Researcher: The binder covers a mostly helical surface of the molecular chaperone TorD from Eggerthellaceae, where acidic side chains mix with nonpolar ones.

The target is: MQTNSIDEQGVWQARAAMWELLAFSLRYPDAELADAVAGGEWADAAAEVANVLKGDSPQLGHFAEAPAPCHPECSAAGAESKDPLRRGGADDRPADELLHALRAEATRLFVGAPDAACSPYEGVWRAADDGVQALLFVNPHSMEVERFMRSCGLGRPEGTNEPLDHAATECELLQHLAMLEAGLAEPPGGLDPGALPGGSPAAAYASFLDDHARAWMPRFAERLAAESREPFYRAAAQLLGAFVS

The starting 75-residue minibinder is: SVEYYRELFKKHDPYEPLLVIYFMASRALGRARKRLAAKGGDSDELKEEIEELKELLEKIKERVQERLRERRARR

Co-folded model of the target and the binder:
Amino acid sequence: MQTNSIDEQGVWQARAAMWELLAFSLRYPDAELADAVAGGEWADAAAEVANVLKGDSPQLGHFAEAPAPCHPECSAAGAESKDPLRRGGADDRPADELLHALRAEATRLFVGAPDAACSPYEGVWRAADDGVQALLFVNPHSMEVERFMRSCGLGRPEGTNEPLDHAATECELLQHLAMLEAGLAEPPGGLDPGALPGGSPAAAYASFLDDHARAWMPRFAERLAAESREPFYRAAAQLLGAFVS
Amino acid sequence: SVEYYRELFKKHDPYEPLLVIYFMASRALGRARKRLAAKGGDSDELKEEIEELKELLEKIKERVQERLRERRARR
Repeated sequence: MQTNSIDEQGVWQARAAMWELLAFSLRYPDAELADAVAGGEWADAAAEVANVLKGDSPQLGHFAEAPAPCHPECSAAGAESKDPLRRGGADDRPADELLHALRAEATRLFVGAPDAACSPYEGVWRAADDGVQALLFVNPHSMEVERFMRSCGLGRPEGTNEPLDHAATECELLQHLAMLEAGLAEPPGGLDPGALPGGSPAAAYASFLDDHARAWMPRFAERLAAESREPFYRAAAQLLGAFVS
Repeated sequence: SVEYYRELFKKHDPYEPLLVIYFMASRALGRARKRLAAKGGDSDELKEEIEELKELLEKIKERVQERLRERRARR
């Protein structure tokens, strides 16, 4: 696979941006996320990134269909799209009210009592495939994710036992690898890019995508869209599903 | 406008989603260059917009790379 042509570099930048947006969307919500959703910035970002990537991931065409820009003389005149799917990327609630709603929903979806409606951990999904109960921190796929991150020069912050196979964390790894391939980043600690799994950032990206992200994220995205009561999480789920399929 | 991207950078610097903002500003630069070419290079306003976007993109790129160096310890 050739890398680093001008057209391919633009695609790698868009992949990195998409993974960053998805990681931002899938972490526990903070004020930055709520501001971005309430201000329409999330929807604008999703449409821009999807527009570039729709050639490689045709299902993204749905998100890339932004309304045509009005010429200045017709702007602000104010007739408005009623497309329900686009509303999921923008929200009329004040950002502080939206943040409260998103946090309540994230708790229901990803933490739950007694169980998450949609677990955000690869190990849980992979254990269910085998018909066994997942135990966090000892799941073989969670250990594989940690080893892979270490081979990429990334490590667990000292003093933490957080599982690294969280959806947002896997998105962050793929973001990092795409940034290396796009020339937007240098490997940490002087790591030779040729020492990455498969011998390059693109090869490491493809390996992790195939061996880990694609093994569970399409099903995670489908479940998240089905279980979500907040339009934002339905839109984020649909974006993830379109991108990783 | 350039002010839109400056405000996004201020809001999210240095953390998240800074790469998305870099990407969006880069596409805005491409659009501004196309508009200037369509006017035969005859727009001081677009020339200024292009230079301001280039400056902003360099600032964002530097912050992205600083973030990656910090991320080496994983937060």

Modeller: All structures and binding effects here are computed, with no experimental measurements. The starting design has no reliable pose.

Researcher: Does F23M+R71E give better affinity than the start?

Modeller: Yes, far better predicted affinity, so it becomes the running best. M23, in binder helix 2, nestles against target A14, E48, V49 and V52, while E71 in helix 3 makes no lasting contact. Flexible methionine may fit this largely nonpolar patch better than a rigid ring, though neither change is tested alone.

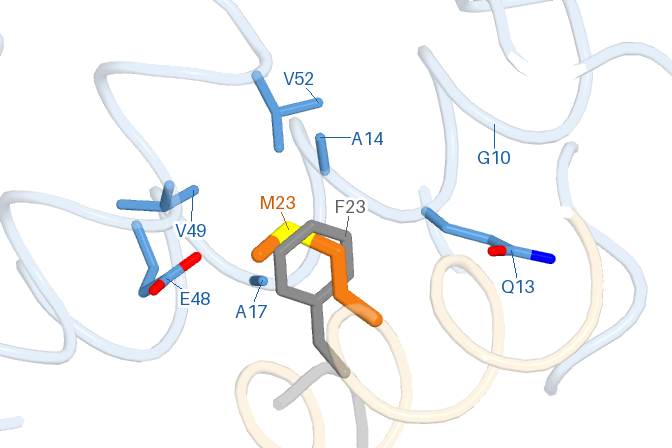
F23M near target A14, E48, V49 and V52, with the old side chain gray, the new orange and target residues blue. The close-ups each come from a single predicted structure, whose polar contacts are dashed; the description keeps to bonds found in a majority of the models.

Researcher: K11H+H12T+V20I: good or bad idea for binding?

Modeller: Bad idea; predicted binding drops sharply, leaving no dependable pose. In the running best, helix 1 residues K11 and H12 touch target E41, K11 through a salt bridge, and V20 in helix 2 meets target A45. Lost charge pairing or crowding could be responsible.

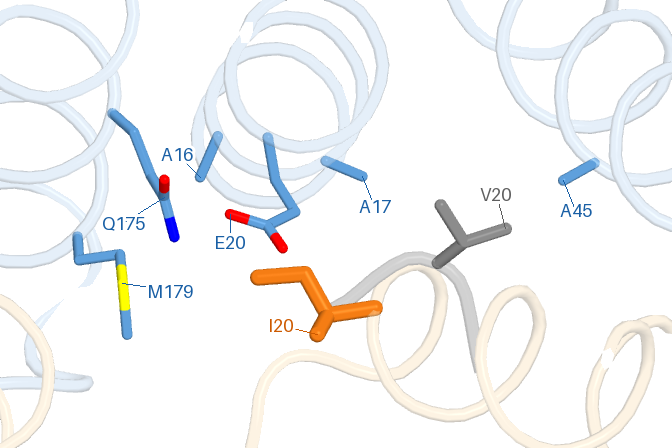
V20I with target A17, E20 and A45.

Researcher: Is L68H+E71Q bad news for binding?

Modeller: No, good news: predicted binding rises, and both changes stay. In helix 3, L68 only rests against target M179; histidine keeps that contact and hydrogen-bonds to target H176, plausibly suiting a partly polar spot. Q71 just grazes target R27 and Q175.

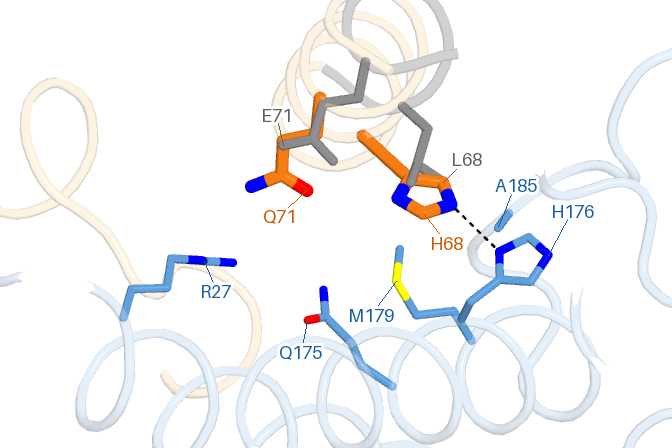
L68H+E71Q with target R27, Q175, H176 and M179.

Researcher: Does Y22L+M23S improve on the running best?

Modeller: No, predicted affinity is far poorer, and no clear pose emerges. Binder Y22 in helix 2 lies against target Q13 and L184, and M23 covers the valine patch. Smaller side chains probably leave both sites underfilled.

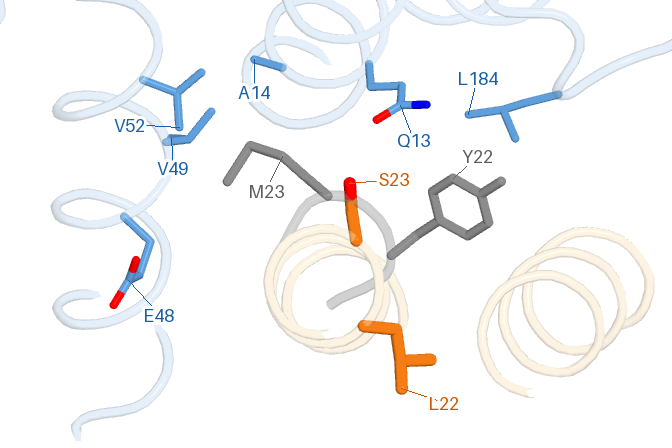
Y22L+M23S laid onto the earlier pose, with target Q13, V49, V52 and L184.

Researcher: E16Y+L18T+Y22I: good idea or bad?

Modeller: Bad; modelled binding falls steeply. Y16, in the loop before helix 2, keeps target F24 and adds A36 and a hydrogen bond to E41's backbone. T18 preserves the binder's backbone bond to target E20. But I22 loses target L184 and hardly reaches Q13, and binder K61 and R75 lose polar contacts, which may outweigh the gains.

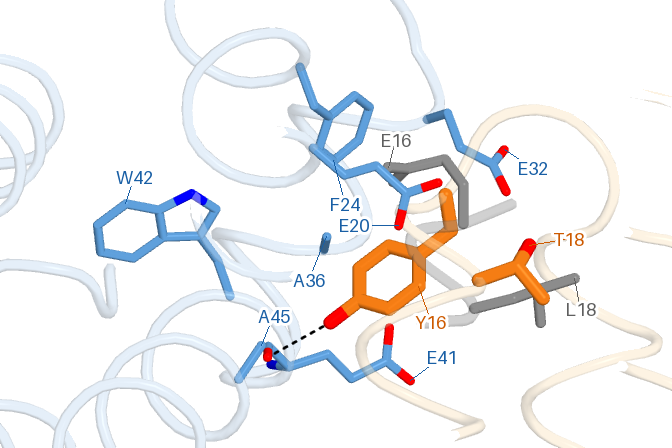
E16Y+L18T with target E20, F24, A36 and E41.

Researcher: Is E16L+Q71K bad news?

Modeller: Yes, predicted binding suffers. L16 keeps target F24, adds E41 and removes a like-charge pairing with E32. However, K71 brings positive charge near target R27, a possible repulsion, and binder K61 loses its hydrogen bond to target G183.

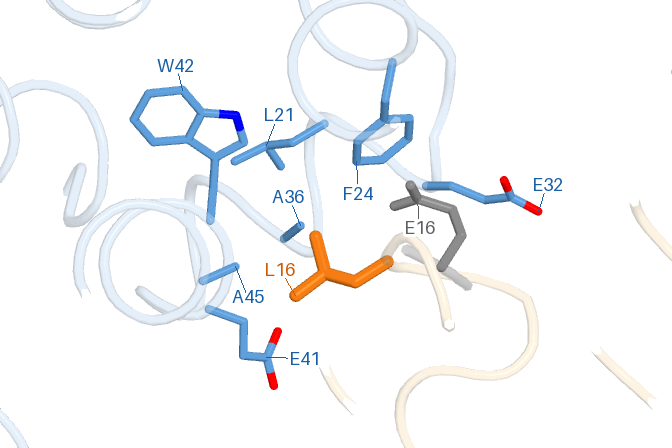
E16L with target F24, E32 and E41.

Researcher: Does M23R+Q65R give better affinity?

Modeller: No, far poorer in the prediction, with no settled pose. The changes put charges where M23 meets the target's valines and where Q65, in helix 3, meets target L184. Burying charge against nonpolar groups is usually costly.

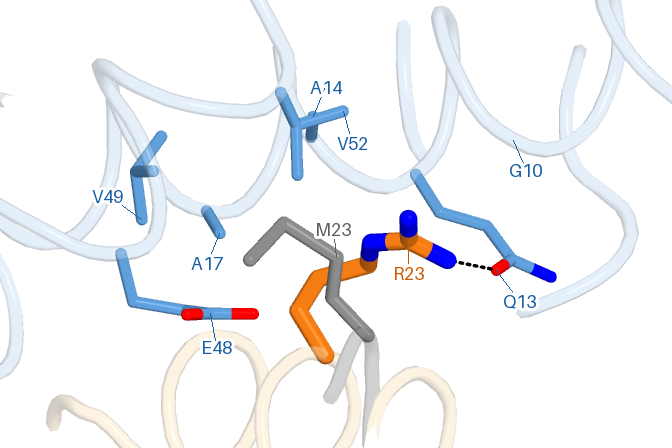
M23R with target A14, E48, V49 and V52.

Researcher: Is P17V+R74K a good idea or a bad one?

Modeller: A bad one; predicted binding drops. The binder's loop residue P17 sits against target E20, L21 and F24, whereas V17 meets Q13 and L184 in a different pose. Proline's rigidity may hold the loop in shape. Position 74, in helix 3, has no stable contact either way.

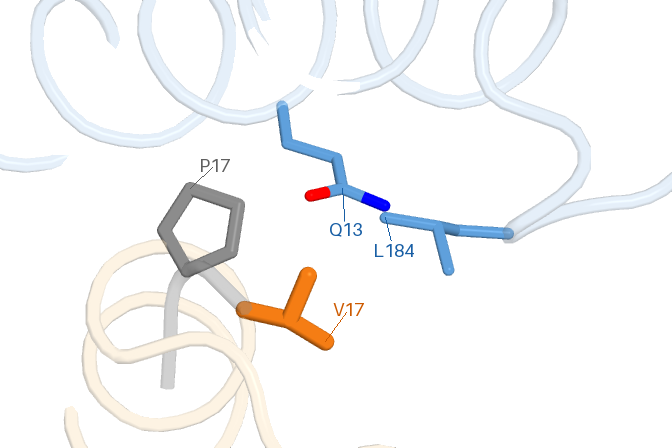
P17V, with the old binder laid onto the new pose, near target Q13 and L184.

Researcher: Is H12Y+Y15L+K54E bad news for binding?

Modeller: No, predicted binding rises greatly, making this the running best. Y12 keeps histidine's contact with target E41 and adds a hydrogen bond to its backbone. Loop position 15 moves from target E32 and D35 to A36 and E41, where leucine can meet nonpolar carbons. E54 in helix 3, like the lysine, makes no lasting contact. The first two look the likelier contributors.

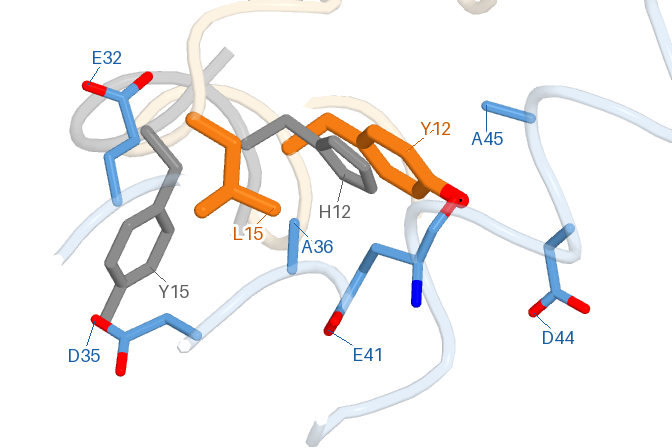
H12Y+Y15L with target E32, D35, A36 and E41.

Researcher: Does Y12F+L19Q beat the running best?

Modeller: No, computed affinity is far poorer, without a reliable pose. F12 lacks tyrosine's hydrogen-bonding hydroxyl. L19, in helix 2, rests on target A16, A17, E20 and M179, a mostly nonpolar site that probably suits glutamine poorly.

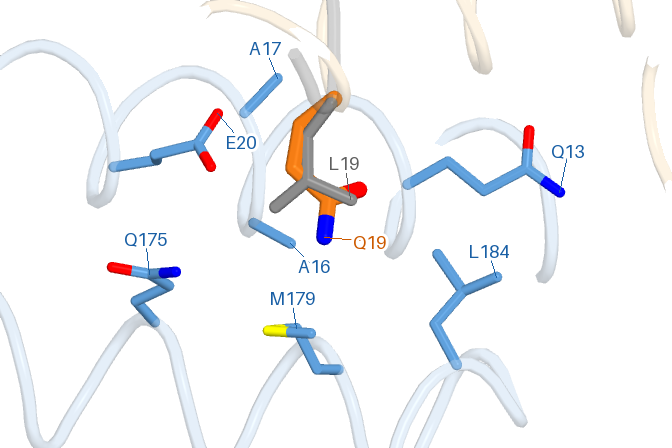
L19Q laid onto the earlier pose, with target A16, A17, E20 and M179.

Researcher: Y22I+H68V: good or bad idea?

Modeller: Bad; expected binding plunges and the pose becomes uncertain. Valine cannot reproduce binder H68's hydrogen bond to target H176, and isoleucine lacks Y22's broad ring for covering target Q13 and L184. Either could matter.

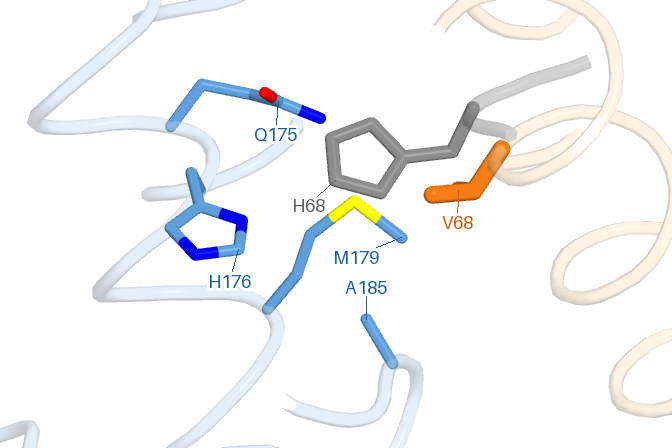
H68V with target H176 and M179.

Researcher: Is K11Q+L18A bad news?

Modeller: Yes, predicted binding suffers. Q11 still touches target E41 and gains a hydrogen bond to it, while A18 keeps the backbone bond to target E20. Losing a positive charge on this acidic surface may hurt, and binder E16 now approaches target D30, but the contacts give no clear explanation.

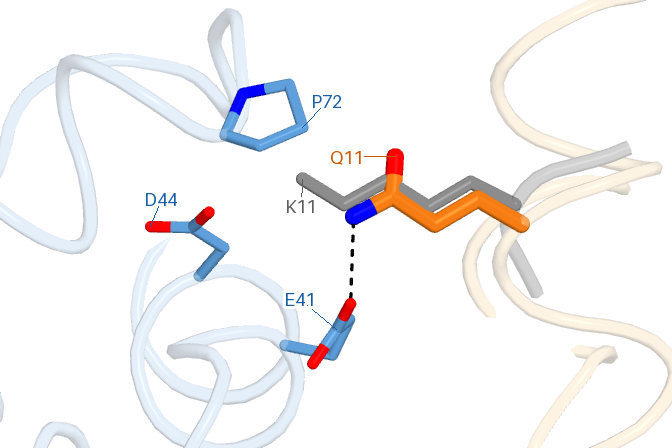
K11Q with target E41 and D44.

Researcher: Does K11F+Y12F+E16I raise affinity?

Modeller: No, predicted affinity is far poorer. Neither phenylalanine holds onto target E41. In the running best, binder E16 touches target F24, forms a salt bridge with target R27 and makes a backbone bond to E32; I16 trades these for target E41 and A45. Polar partners seem to matter here.

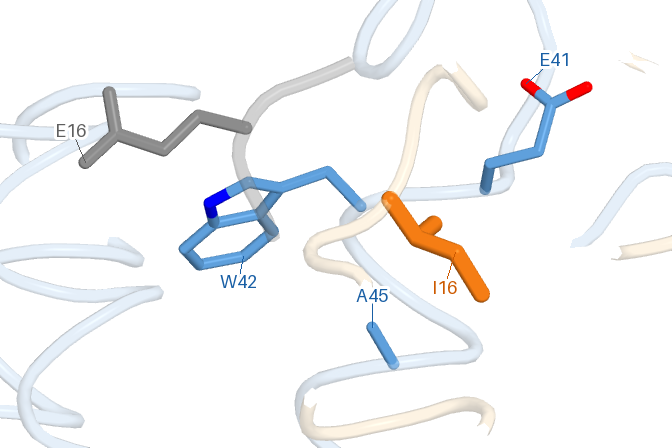
E16I, with the old binder laid onto the new pose, near target E41 and A45.

Researcher: K11E+E16F+Q65E: good idea or bad?

Modeller: Bad; modelled binding drops heavily. E11 puts like charge beside target E41, and binder Y12 and L15 lose contacts there. F16 gains target L21 and A36 but forfeits the salt bridge. E65 loses glutamine's hydrogen bond to target L184's backbone, probably because a carboxylate cannot donate one.

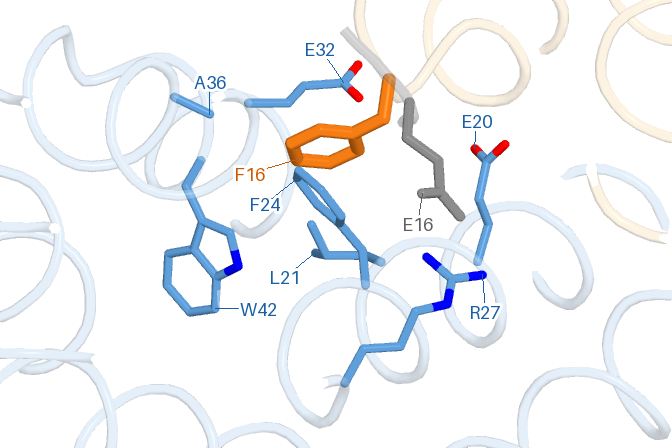
E16F with target L21, F24, R27 and A36.

Researcher: Is E16Q+P17F+M23K bad news?

Modeller: Yes, predicted binding suffers badly. Neutral Q16 loses the salt bridge, and F17 leaves target L21 and F24 for A36, E41 and A45. K23 keeps only V52 of methionine's target partners and picks up G10, again suggesting that this patch disfavors charge.

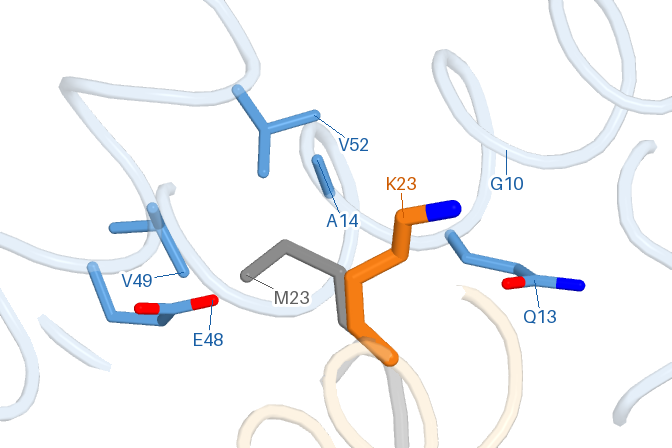
M23K with target G10, V49 and V52.

Researcher: Does L15K+L19A+R27E give better affinity?

Modeller: No, far poorer predicted affinity. K15 gains a salt bridge with target E32 but leaves A36 and E41. A19 keeps its backbone bond to target E20 yet loses all of leucine's packing, a plausible cost. Binder position 27, in helix 2, still touches target V52, though the pose shifts.

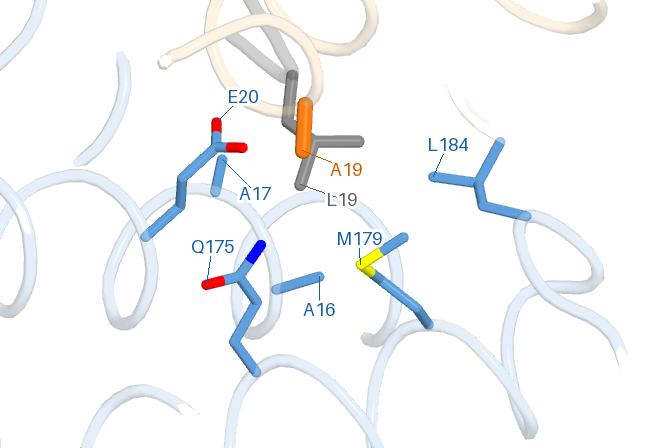
L19A with target A16, A17, E20 and M179.

Researcher: Is Y12H+G40D+H68D a good or bad idea?

Modeller: Bad; computed binding falls a long way. H12 and D68 still hydrogen-bond to target E41 and H176 respectively, but both positions lose their packing, so hydrogen bonds alone appear insufficient. The binder's loop position 40 makes no steady contact before or after.

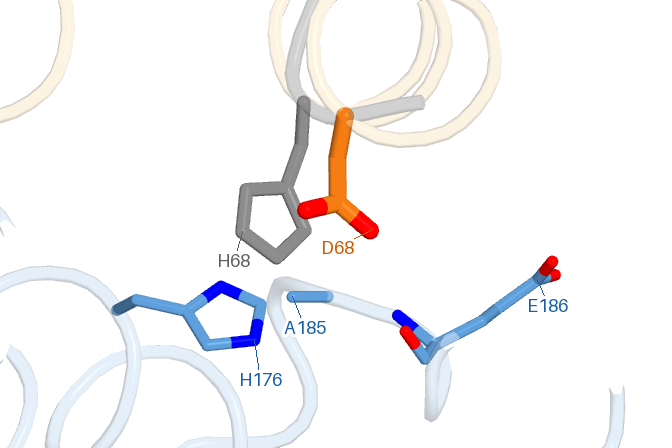
H68D, with the old binder laid onto the new pose, near target H176 and A185.

Researcher: Is L18M+Q65V bad news?

Modeller: Yes, predicted binding suffers greatly, and no trustworthy pose remains. Valine's side chain cannot replace binder Q65's hydrogen bond to target L184. L18 contacts the target through its backbone, so methionine's effect is unclear.

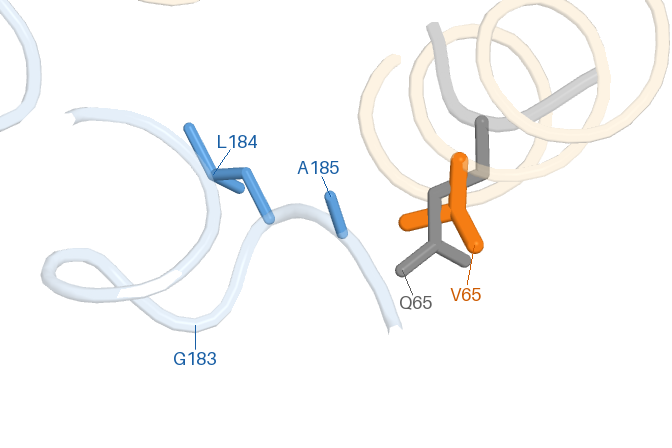
Q65V with target G183, L184 and A185.

Researcher: Which design is best overall?

Modeller: The one carrying H12Y+Y15L+F23M+K54E+L68H+R71Q. It has a confident modelled interface and far better predicted binding than the start.

Its sequence is: SVEYYRELFKKYDPLEPLLVIYMMASRALGRARKRLAAKGGDSDELKEEIEELEELLEKIKERVQERHREQRARR

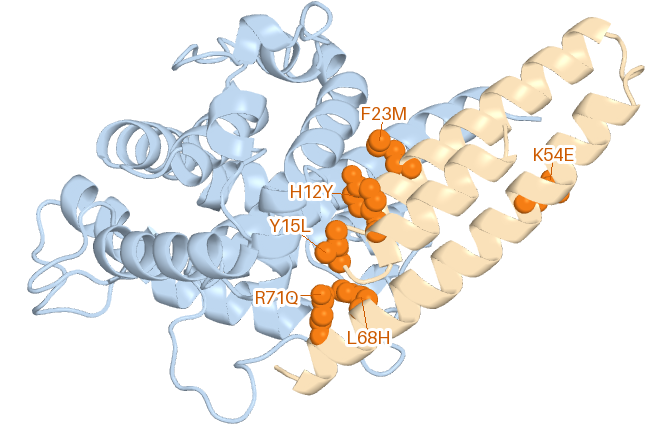
The final complex, target pale blue and binder pale orange, with side chains that differ from the start as orange spheres.

Researcher: What does this target want from a binder?

Modeller: The predictions favor nonpolar packing in the middle: binder L19 on target A16, A17 and M179, flexible M23 on A14, V49 and V52, and aromatic Y22 on Q13 and L184.

On one side, they favor positive K11 and hydrogen-bonding Y12 at target E41, nonpolar L15 at A36, acidic E16 by target R27, and rigid P17 on L21 and F24. On the other, binder K61, Q65 and H68 combine packing with hydrogen bonds to target G183, L184 and H176, while R75 pairs with target E172.

Since the changes always come in groups, these preferences are inferences. They argue against small or polar replacements at binder 19 and 23, losing the ring at 22, like charges beside target E41 or R27, and trading the surrounding polar contacts for hydrophobic bulk.